# Fitting a minibinder to a Crp/Fnr family regulator

On this Crp/Fnr family transcriptional regulator from Eubacteriales, a largely helical site mixes greasy side chains with polar and charged ones. A binder has to cover nonpolar surface without stranding groups that would otherwise interact with water.

The target sequence, possibly one domain of the protein: MNREISFYQYLTPEEQDLLDRSMQQVPCRKSQVVHRHGDSCVGLIFVRKGRLAFSILSEEGREITVFRIEKGESCILSAACVLQSLEFESHITAEVNSEIAILPAPTLSQLMNSNPDVERLVYKQAVIQYSGVLRTMQQIIFLSLEKRLATFLLEESQRRQSPSFSATHEQIARYIGSSREVVTRMLNQFAGRGIVSLGRGTVTVLDPEALEDVLM

The starting 72-residue minibinder: SREARDQAAADALFKPDGKHLNLGALAQFFVSAIRDEIAEAQFGLPEDDDDGDTAAERAQRVAQLVLDRLDQ

Co-folded model of the target and the binder:
């Protein structure tokens, strides 16, 4: 039954026996939470049937799927105890009725120590999964800051009763909770799209409808 | 140098024997990279970062050094 695990064929008979004795079979219903932010490190999760999703919650509380774990695939993040250390809430859930197996982290460590093929496959999968988390975090933070910038620009234009107003990039950064460097980059992106024009210590809103679209 | 820093980071992911990965070190490496990327996305790169690389780019270079070593 454990032969479906990608590294199983590279294990010695003794390593196979260790894995077989240690694996814990777990049935999961659709929408069941398999692992929740704050739970203890469980180990490598292998999907025998069905599909899991690793998701994080956005700043607004919306669930964003980072990657899925399909039949025959594993989740390494649950074995490396990364989920406990993240500042954002994350979940592993069953997208459909699923059957999974869990290999405890200490057993996985033993297999990695004795078997170079296990070590290589686990590392490669870990890089892929961590890269997915990094990419998703970049998108979430950028979109959140972009919305805050758009709000500031619209409100300041309205407050001043003018599309043009004085604001340094450092001042804007303090208002939206960012840095001058990040604000400058975002304002240049808006300028390149024709949404604003930038002068010395001034910002002019050229396309308020486009800013309103950012908010949606 | 950048190369020296990257190599030191890669070396730190191995157990003292230089042959086997330290699972705890691997986890800490990626947790740190994720935290740095979040901060950099929000606040920009550190002021004394001459290379201009993101945390993700630095992590990719170190990960590649590890992969190359595992393929030896």
């Amino acid at each position: 039954m454990n032969r479906e695990i990608s590294f199983y064929q590279y294990l010695t008979p003794e390593e196979q026996d260790l894995l077989d004795r240690s694996m814990q079979q777990v049935p999961c219903r659709k929408s069941q939470v398999v692992h929740r932010h704050g739970d203890s490190c469980v180990g490598l999760i292998f999907v025998r049937k069905g599909r899991l999703a690793f998701s994080i919650l956005s700043e607004e509380g919306r669930e964003i799927t980072v990657f899925r774990i399909e039949k025959g695939e594993s989740c390494i993040l649950s074995a490396a105890c990364v989920l406990q250390s993240l500042e954002f809430e994350s979940h592993i859930t069953a997208e459909v009725n699923s059957e999974i197996a869990i290999l405890p982290a200490p057993t996985l460590s033993q297999l990695m120590n004795s078997n170079p093929d296990v070590e290589r496959l686990v590392y490669k999968q870990a890089v892929i999964q961590y890269s997915g988390v990094l990419r998703t975090m970049q998108q979430i933070i950028f979109l959140s800051l972009e919305k805050r910038l758009a709000t500031f620009l619209l409100e300041e234009s309205q407050r001043r009763q003018s599309p043009s107003f004085s604001a340094t990039h450092e001042q804007i950064a303090r208002y939206i909770g960012s840095s001058r460097e990040v604000v400058t980059r975002m304002l240049n992106q808006f300028a390149g799209r024709g949404i604003v024009s930038l002068g010395r210590g001034t910002v002019t809103v050229l396309d308020p409808e486009a800013l309103e679209d950012v908010l949606m | 140098s950048r190369e020296a820093r990257d190599q030191a980071a890669a070396d730190a992911l191995f157990k003292p024997d230089g042959k086997h990965l330290n699972l705890g070190a691997l986890a800490q490496f990626f947790v740190s990279a994720i935290r740095d990327e979040i901060a950099e996305a929000q606040f920009g790169l550190p002021e004394d970062d001459d290379d201009g690389d993101t945390a993700a780019e630095r992590a990719q270079r170190v990960a590649q050094l590890v992969l190359d070593r595992l393929d030896q």

The structures and binding outcomes here are computational predictions, not measurements, so experiments might show different effects. Each mutant is made from, and compared with, the best design so far, called the incumbent. Residues numbered up to 72 are the binder's, and every higher number mentioned belongs to the target.

## 1. L70N

How does L70N, in the binder's third helix, affect the design?

Result: The mutant ranks lower, and the starting design remains the incumbent. L70 rests against target Y123, whereas the mutant cannot be placed with confidence. A polar amide is probably a poor substitute for leucine against an aromatic ring.

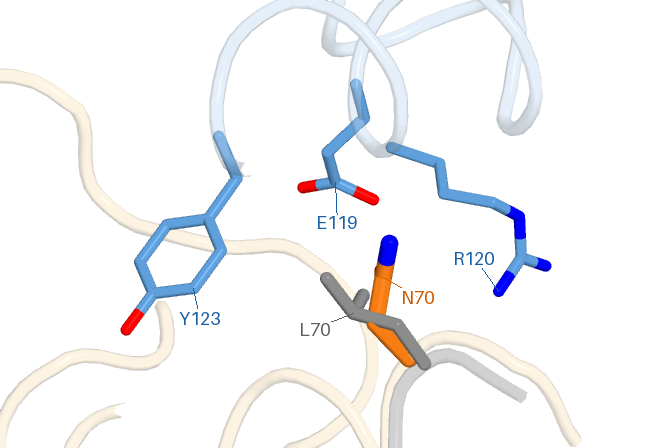
L70N overlaid on the earlier pose near target E119, R120 and Y123, with the old side chain gray, the new one orange and target residues blue. Here and below, any dashes link polar atoms that lie close in one sampled model; the text goes by what most predictions agree on, which may be fewer bonds.

## 2. H20S/F30V/Q42E/F43H

What happens when H20S in a loop joins F30V/Q42E/F43H in the second helix?

Result: The ranking is about the same, so the incumbent stays. The binder shifts on the target. S20 trades histidine's contacts with N113 for a hydrogen bond to E119 and packing on Y123, while V30 keeps Y130 but exchanges V127 for L134. Positions 42 and 43 lose their hold around S178, and binder R35 gains a salt bridge with E87. Gains and losses may cancel.

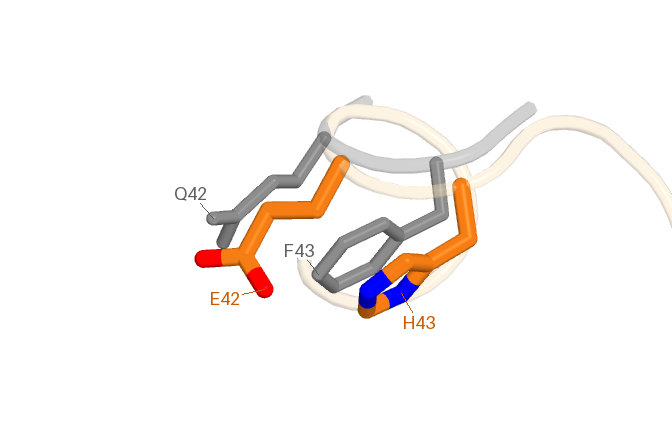
Q42E/F43H, with the old binder overlaid on the new pose and no target residue near enough to draw.

## 3. K15N/V31K/I34Y/A41V

How does the binder fare with K15N in a loop and V31K/I34Y/A41V in the second helix?

Result: This mutant outperforms in silico and becomes the incumbent. Where isoleucine meets target L86 and L134, Y34 also reaches V133 and M137 and hydrogen bonds to the backbone of Y130. V41 adds F142 to the contact with I141. Meanwhile, N15 loses the hydrogen bond to N113, and K31 only grazes S85, where valine packs on V82 and S85. Tyrosine's ring and hydroxyl look well suited here, but no replacement can be credited alone.

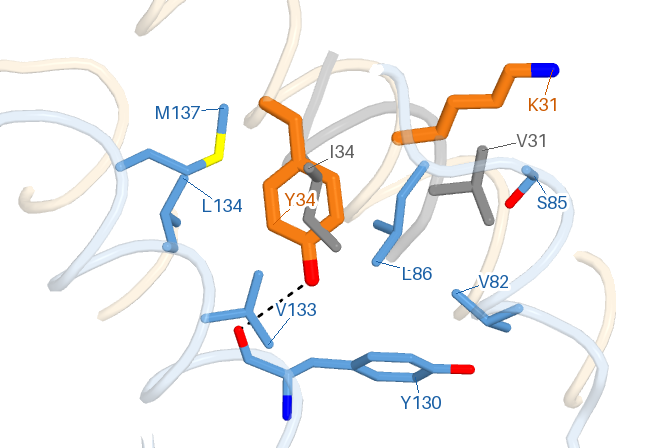
I34Y/V31K among target V82, S85, L86, Y130, V133, L134 and M137.

## 4. L21A

What follows from L21A, in the loop before the second helix?

Result: The replacement is expected to enhance affinity and is carried forward. In the incumbent, L21 packs only on target Y123. A21 keeps that contact, adds E119 and hydrogen bonds to it through its own backbone. Binder L13 and L26 also engage Y123, and L23 reaches M112. Trimming the side chain plausibly lets the whole region settle closer.

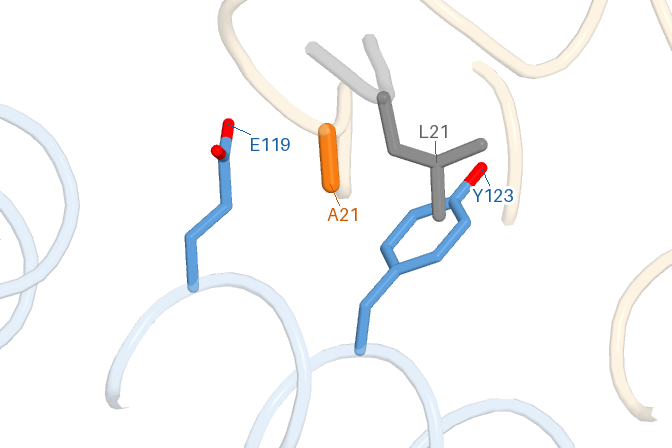
L21A beside target E119 and Y123.

## 5. K31P

What does K31P do within the second helix?

Result: The mutant ranks far lower and is set aside. K31 lies against target S85, but the proline version has no reliable pose. Proline lacks the backbone NH needed for helical hydrogen bonding, so it probably distorts the helix carrying F30 and Y34.

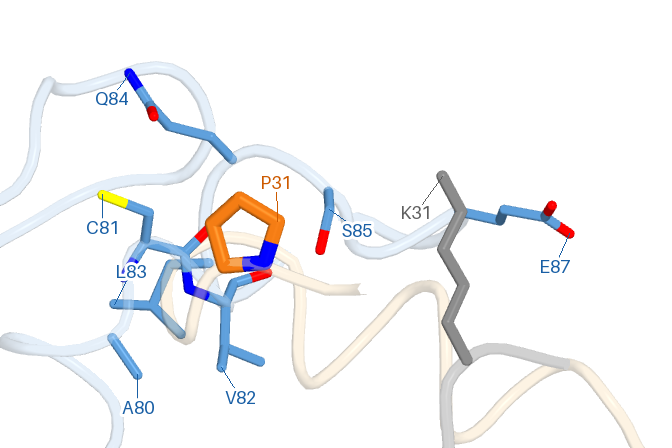
K31P overlaid on the earlier pose near target V82, Q84 and S85.

## 6. A21Y

How does the loop respond to A21Y?

Result: It is predicted to bind much more weakly, so alanine stays. A21 sits against target E119 and Y123, and with tyrosine the complex cannot be modelled confidently. A large, rigid ring may not fit where the backbone comes so close.

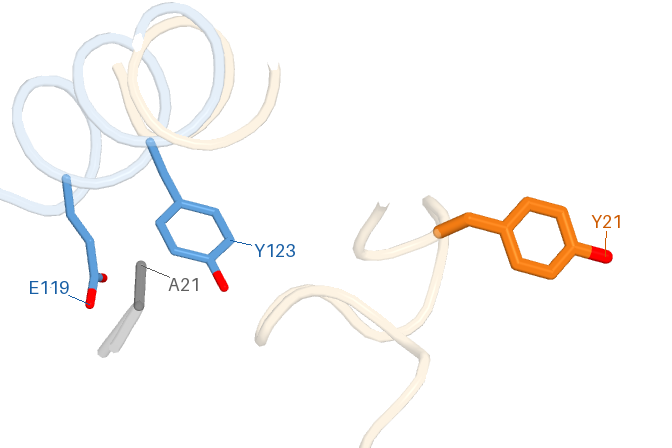
A21Y overlaid on the earlier pose beside target E119 and Y123.

## 7. Q60L

What is the effect of Q60L in the third helix?

Result: The mutant is predicted to bind more tightly and takes over as incumbent. Glutamine merely brushes target S131 and R135, while leucine packs on both and on L134. Binder F30 also gains S131, A33 meets L134, and T54 hydrogen bonds to Q138. Leucine likely extends the nonpolar cluster around L134, and can also lie along the hydrocarbon stem of arginine.

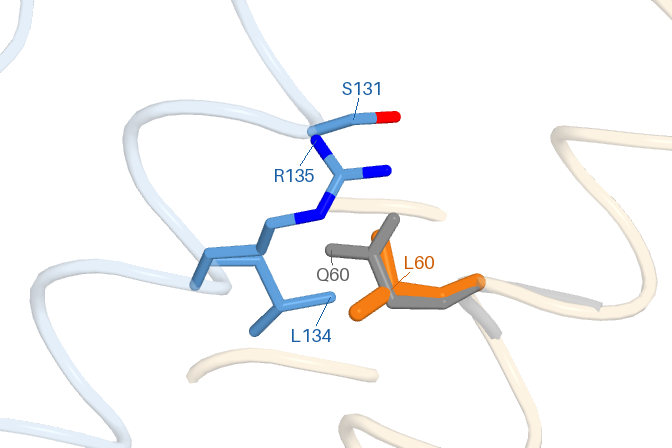
Q60L near target S131, L134 and R135, with the old binder overlaid on the new pose.

## 8. V41A

How does V41A, late in the second helix, compare?

Result: Predicted affinity is essentially unchanged, and the incumbent keeps valine. Alanine gives up packing on target I141 but forms a backbone hydrogen bond to S178. The trade appears even, which suggests that A41V is not the main source of the gain in mutant 3.

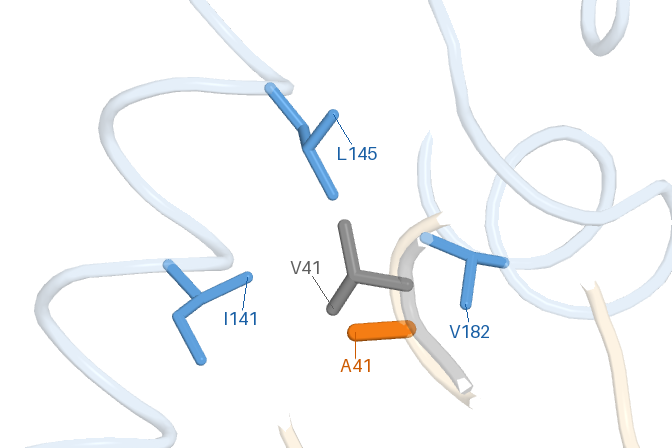
V41A near target I141, L145 and V182.

## 9. F30V

What comes of making F30V by itself in the second helix?

Result: It underperforms badly in silico and is dropped. Valine still touches target Y130 and L134 but loses S131, and binder Y34 loses both V133 and its hydrogen bond to the Y130 backbone. The phenyl ring probably fills space and supports Y34. Mutant 2 tolerates valine, but with isoleucine at 34, other replacements and a shifted pose, so the cost seems to depend on context.

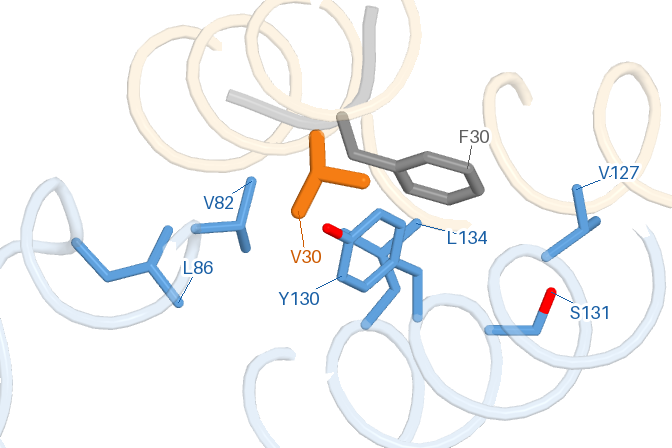
F30V among target V82, L86, V127, Y130, S131 and L134.

## 10. E57D

Where does E57D, in the third helix, leave the design?

Result: The two rank about level, and E57 is retained. Glutamate hardly meets target Q138, whereas aspartate hydrogen bonds to it, and the backbone of binder V41 gains bonds to S178 and S179. Such bonds may add little because they replace similar ones with water.

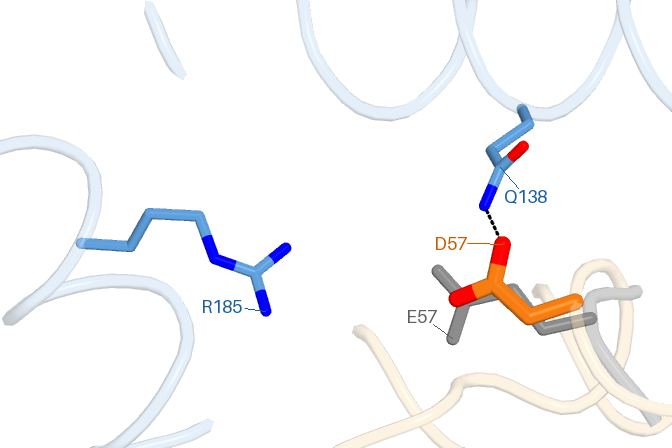
E57D near target Q138 and R185.

## 11. F30V/K31E/Y34I/A56F

What happens with F30V/K31E/Y34I in the second helix and A56F in the third?

Result: The combination is expected to reduce affinity and is not kept. V30 holds only target Y130, and I34 loses V133, M137 and the hydrogen bond to Y130. On the other side, E31 packs on V82 and hydrogen bonds to S85, while F56 extends alanine's reach from L134 and Q138 to M137 and I141. These additions apparently fail to offset the lost rings at 30 and 34, though only F30V has been tested alone.

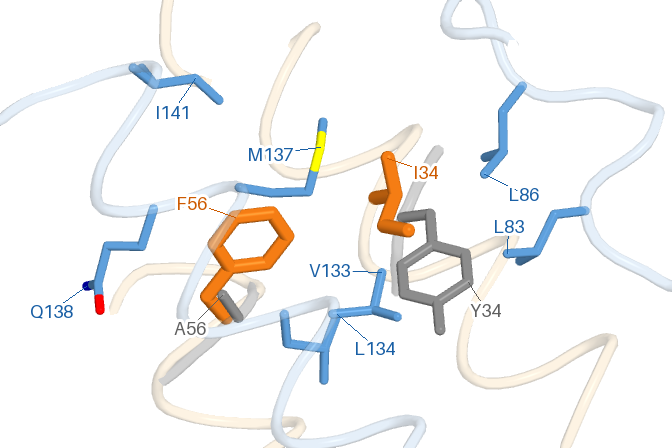
Y34I/A56F among target L86, V133, L134, M137, Q138 and I141.

## 12. A21L/A27P/K31V/L60N

How does A21L/A27P/K31V/L60N, spanning the loop and two helices, turn out?

Result: It ranks far below the incumbent, which stays. L21 loses target E119, and binder L13 and F14 let go of Y123. N60 only skims the S131, L134 and R135 surface that leucine covers, while V31 packs on S85. P27, like alanine, scarcely meets Y130, but may strain its helix. Several replacements could share the blame.

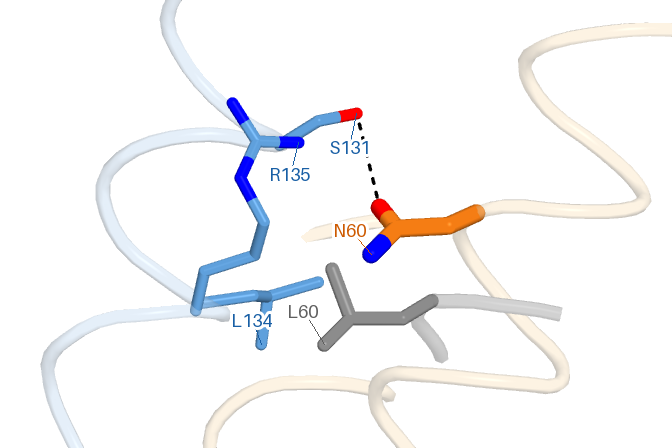
L60N beside target S131, L134 and R135.

## 13. A21K

What difference does A21K make in the loop?

Result: The mutant performs about equally in silico, and alanine remains. K21 loses the contacts with target E119 and only brushes Y123, but binder H20 gains Y123, and A27 packs on V82 and Y130. Flexible lysine may swing aside as a rigid ring cannot. Smallness is thus not the only option, and the backbone bond to E119 appears dispensable.

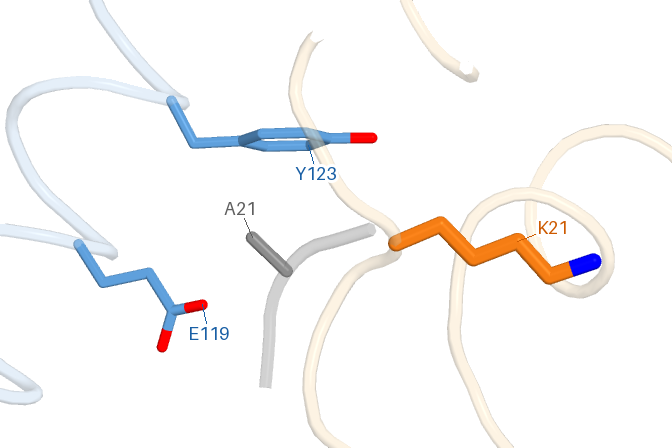
A21K beside target E119 and Y123.

## 14. L23Q/K31P/E40R/A63L

What results from L23Q/K31P/E40R in the second helix with A63L in the third?

Result: Much weaker binding is predicted, so the incumbent holds. The pose shifts, and binder L13, F14 and H20 lose contacts with target Y123 or E119. Q23 keeps Y123 but swaps M112 for a hydrogen bond to the V82 backbone. L63 packs on V127, while P31 and R40 just graze S85 and I141, respectively. Given mutant 5, proline could explain much of the drop, leaving the other replacements unresolved.

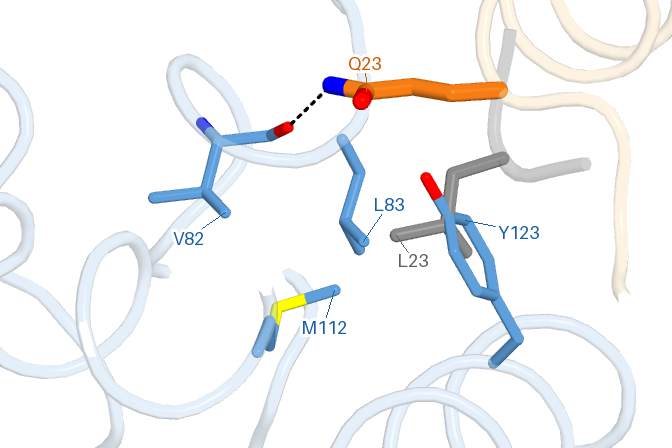
L23Q among target V82, L83, M112 and Y123.

## 15. L70W

How does the third helix take L70W?

Result: This replacement is expected to reduce affinity sharply, and leucine stays. Tryptophan keeps leucine's contacts with target Y123 and K124 and adds packing and hydrogen bonding with R120, while binder T54 loses its bond to Q138. The contacts do not account for so large a drop. One possibility is that the bulky ring disturbs how the helix sits.

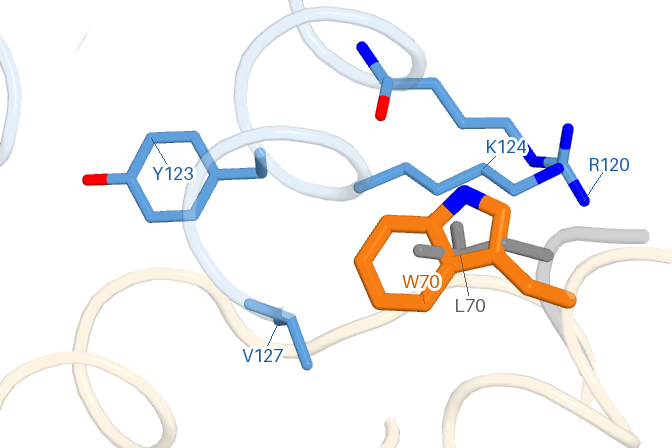
L70W near target R120, Y123, K124 and V127.

## 16. A63S

What is the outcome of A63S in the third helix?

Result: The ranking hardly moves, and A63 is kept. Both residues make only glancing contact with target V127 and S131, so the hydroxyl probably has little to gain or disrupt.

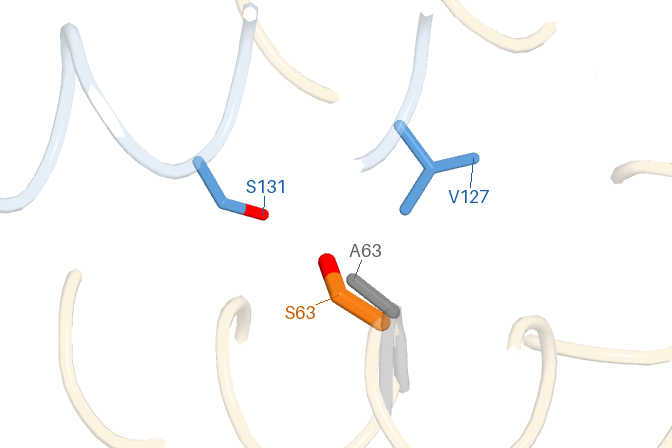
A63S beside target V127 and S131.

## 17. A21L

How does A21L behave as a lone replacement in the loop?

Result: The mutant underperforms in silico and is discarded. Leucine packs on target Y123 and bonds to it through its backbone, but loses E119, to which binder H20 now hydrogen bonds. L13 and F14 lose Y123, and L23 loses M112. As mutant 4 suggests, branched bulk here seems to unsettle the neighbours.

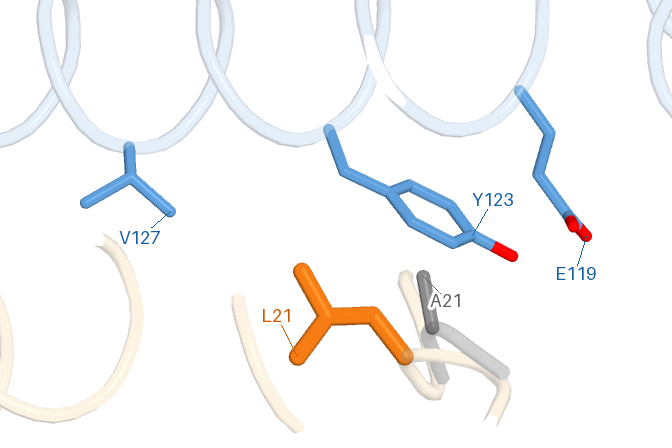
A21L near target E119, Y123 and V127.

## 18. F43T

What does F43T do at the end of the second helix?

Result: It ranks much lower, leaving the incumbent in place. F43 has no lasting target contact in the incumbent, yet the mutant yields no trustworthy pose, so contacts offer no explanation. A ring may help the binder keep its own shape, which would fit the tolerance of histidine in mutant 2.

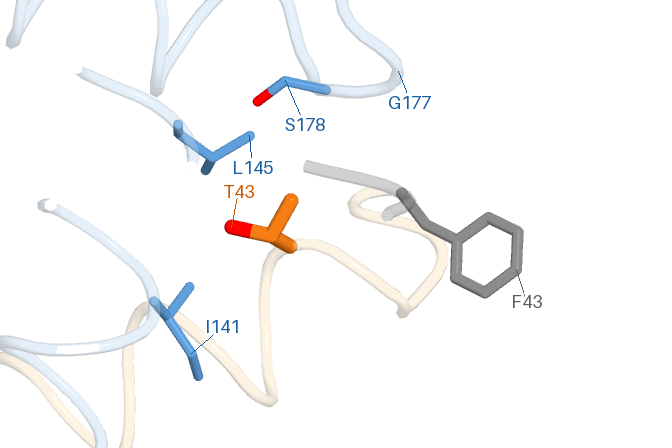
F43T overlaid on the earlier pose near target I141, L145, G177 and S178.

## The final design

The best design is mutant 7, which carries K15N/L21A/V31K/I34Y/A41V/Q60L. It ranks far higher than the start, and its interface is predicted with confidence.

Its sequence: SREARDQAAADALFNPDGKHANLGALAQFFKSAYRDEIAEVQFGLPEDDDDGDTAAERALRVAQLVLDRLDQ

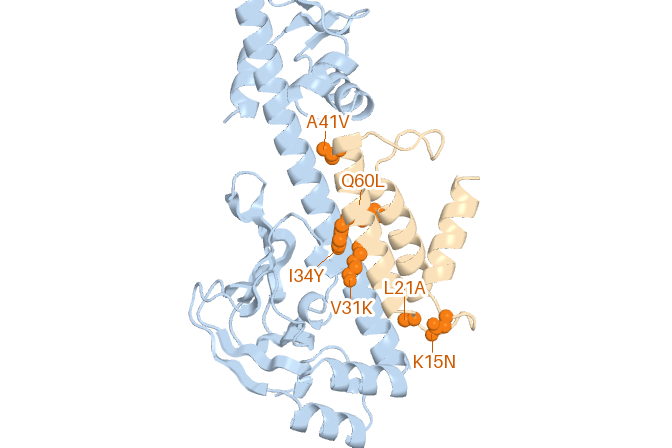
The whole final complex, with the target pale blue, the binder pale orange and side chains that differ from the start as orange spheres.

## What this target wants

The predictions favor nonpolar coverage of the target's helical face from Y123 to I141. Around Y130 and L134, they favor phenylalanine at binder position 30 and leucine at 60, each supported by a single replacement. Tyrosine at 34 combines broad packing with a hydrogen bond to the target backbone, although it is never tested alone.

Target Y123 gathers binder L13, F14, A21, L23, L26 and L70, and nearby K124 forms a salt bridge with binder D71. Position 21 does best with alanine or flexible lysine, rather than leucine or tyrosine. Position 70 prefers medium-sized, nonpolar leucine to both asparagine and tryptophan. Positions 41, 57 and 63 accept the modest replacements tried.

The modelled outcomes argue against proline within the second helix, against shrinking F30 beside Y34, and against threonine at 43, even though F43 has no steady hold on the target. They favor side chains that fit and let their neighbours pack, since extra contacts or hydrogen bonds alone do not reliably raise predicted affinity.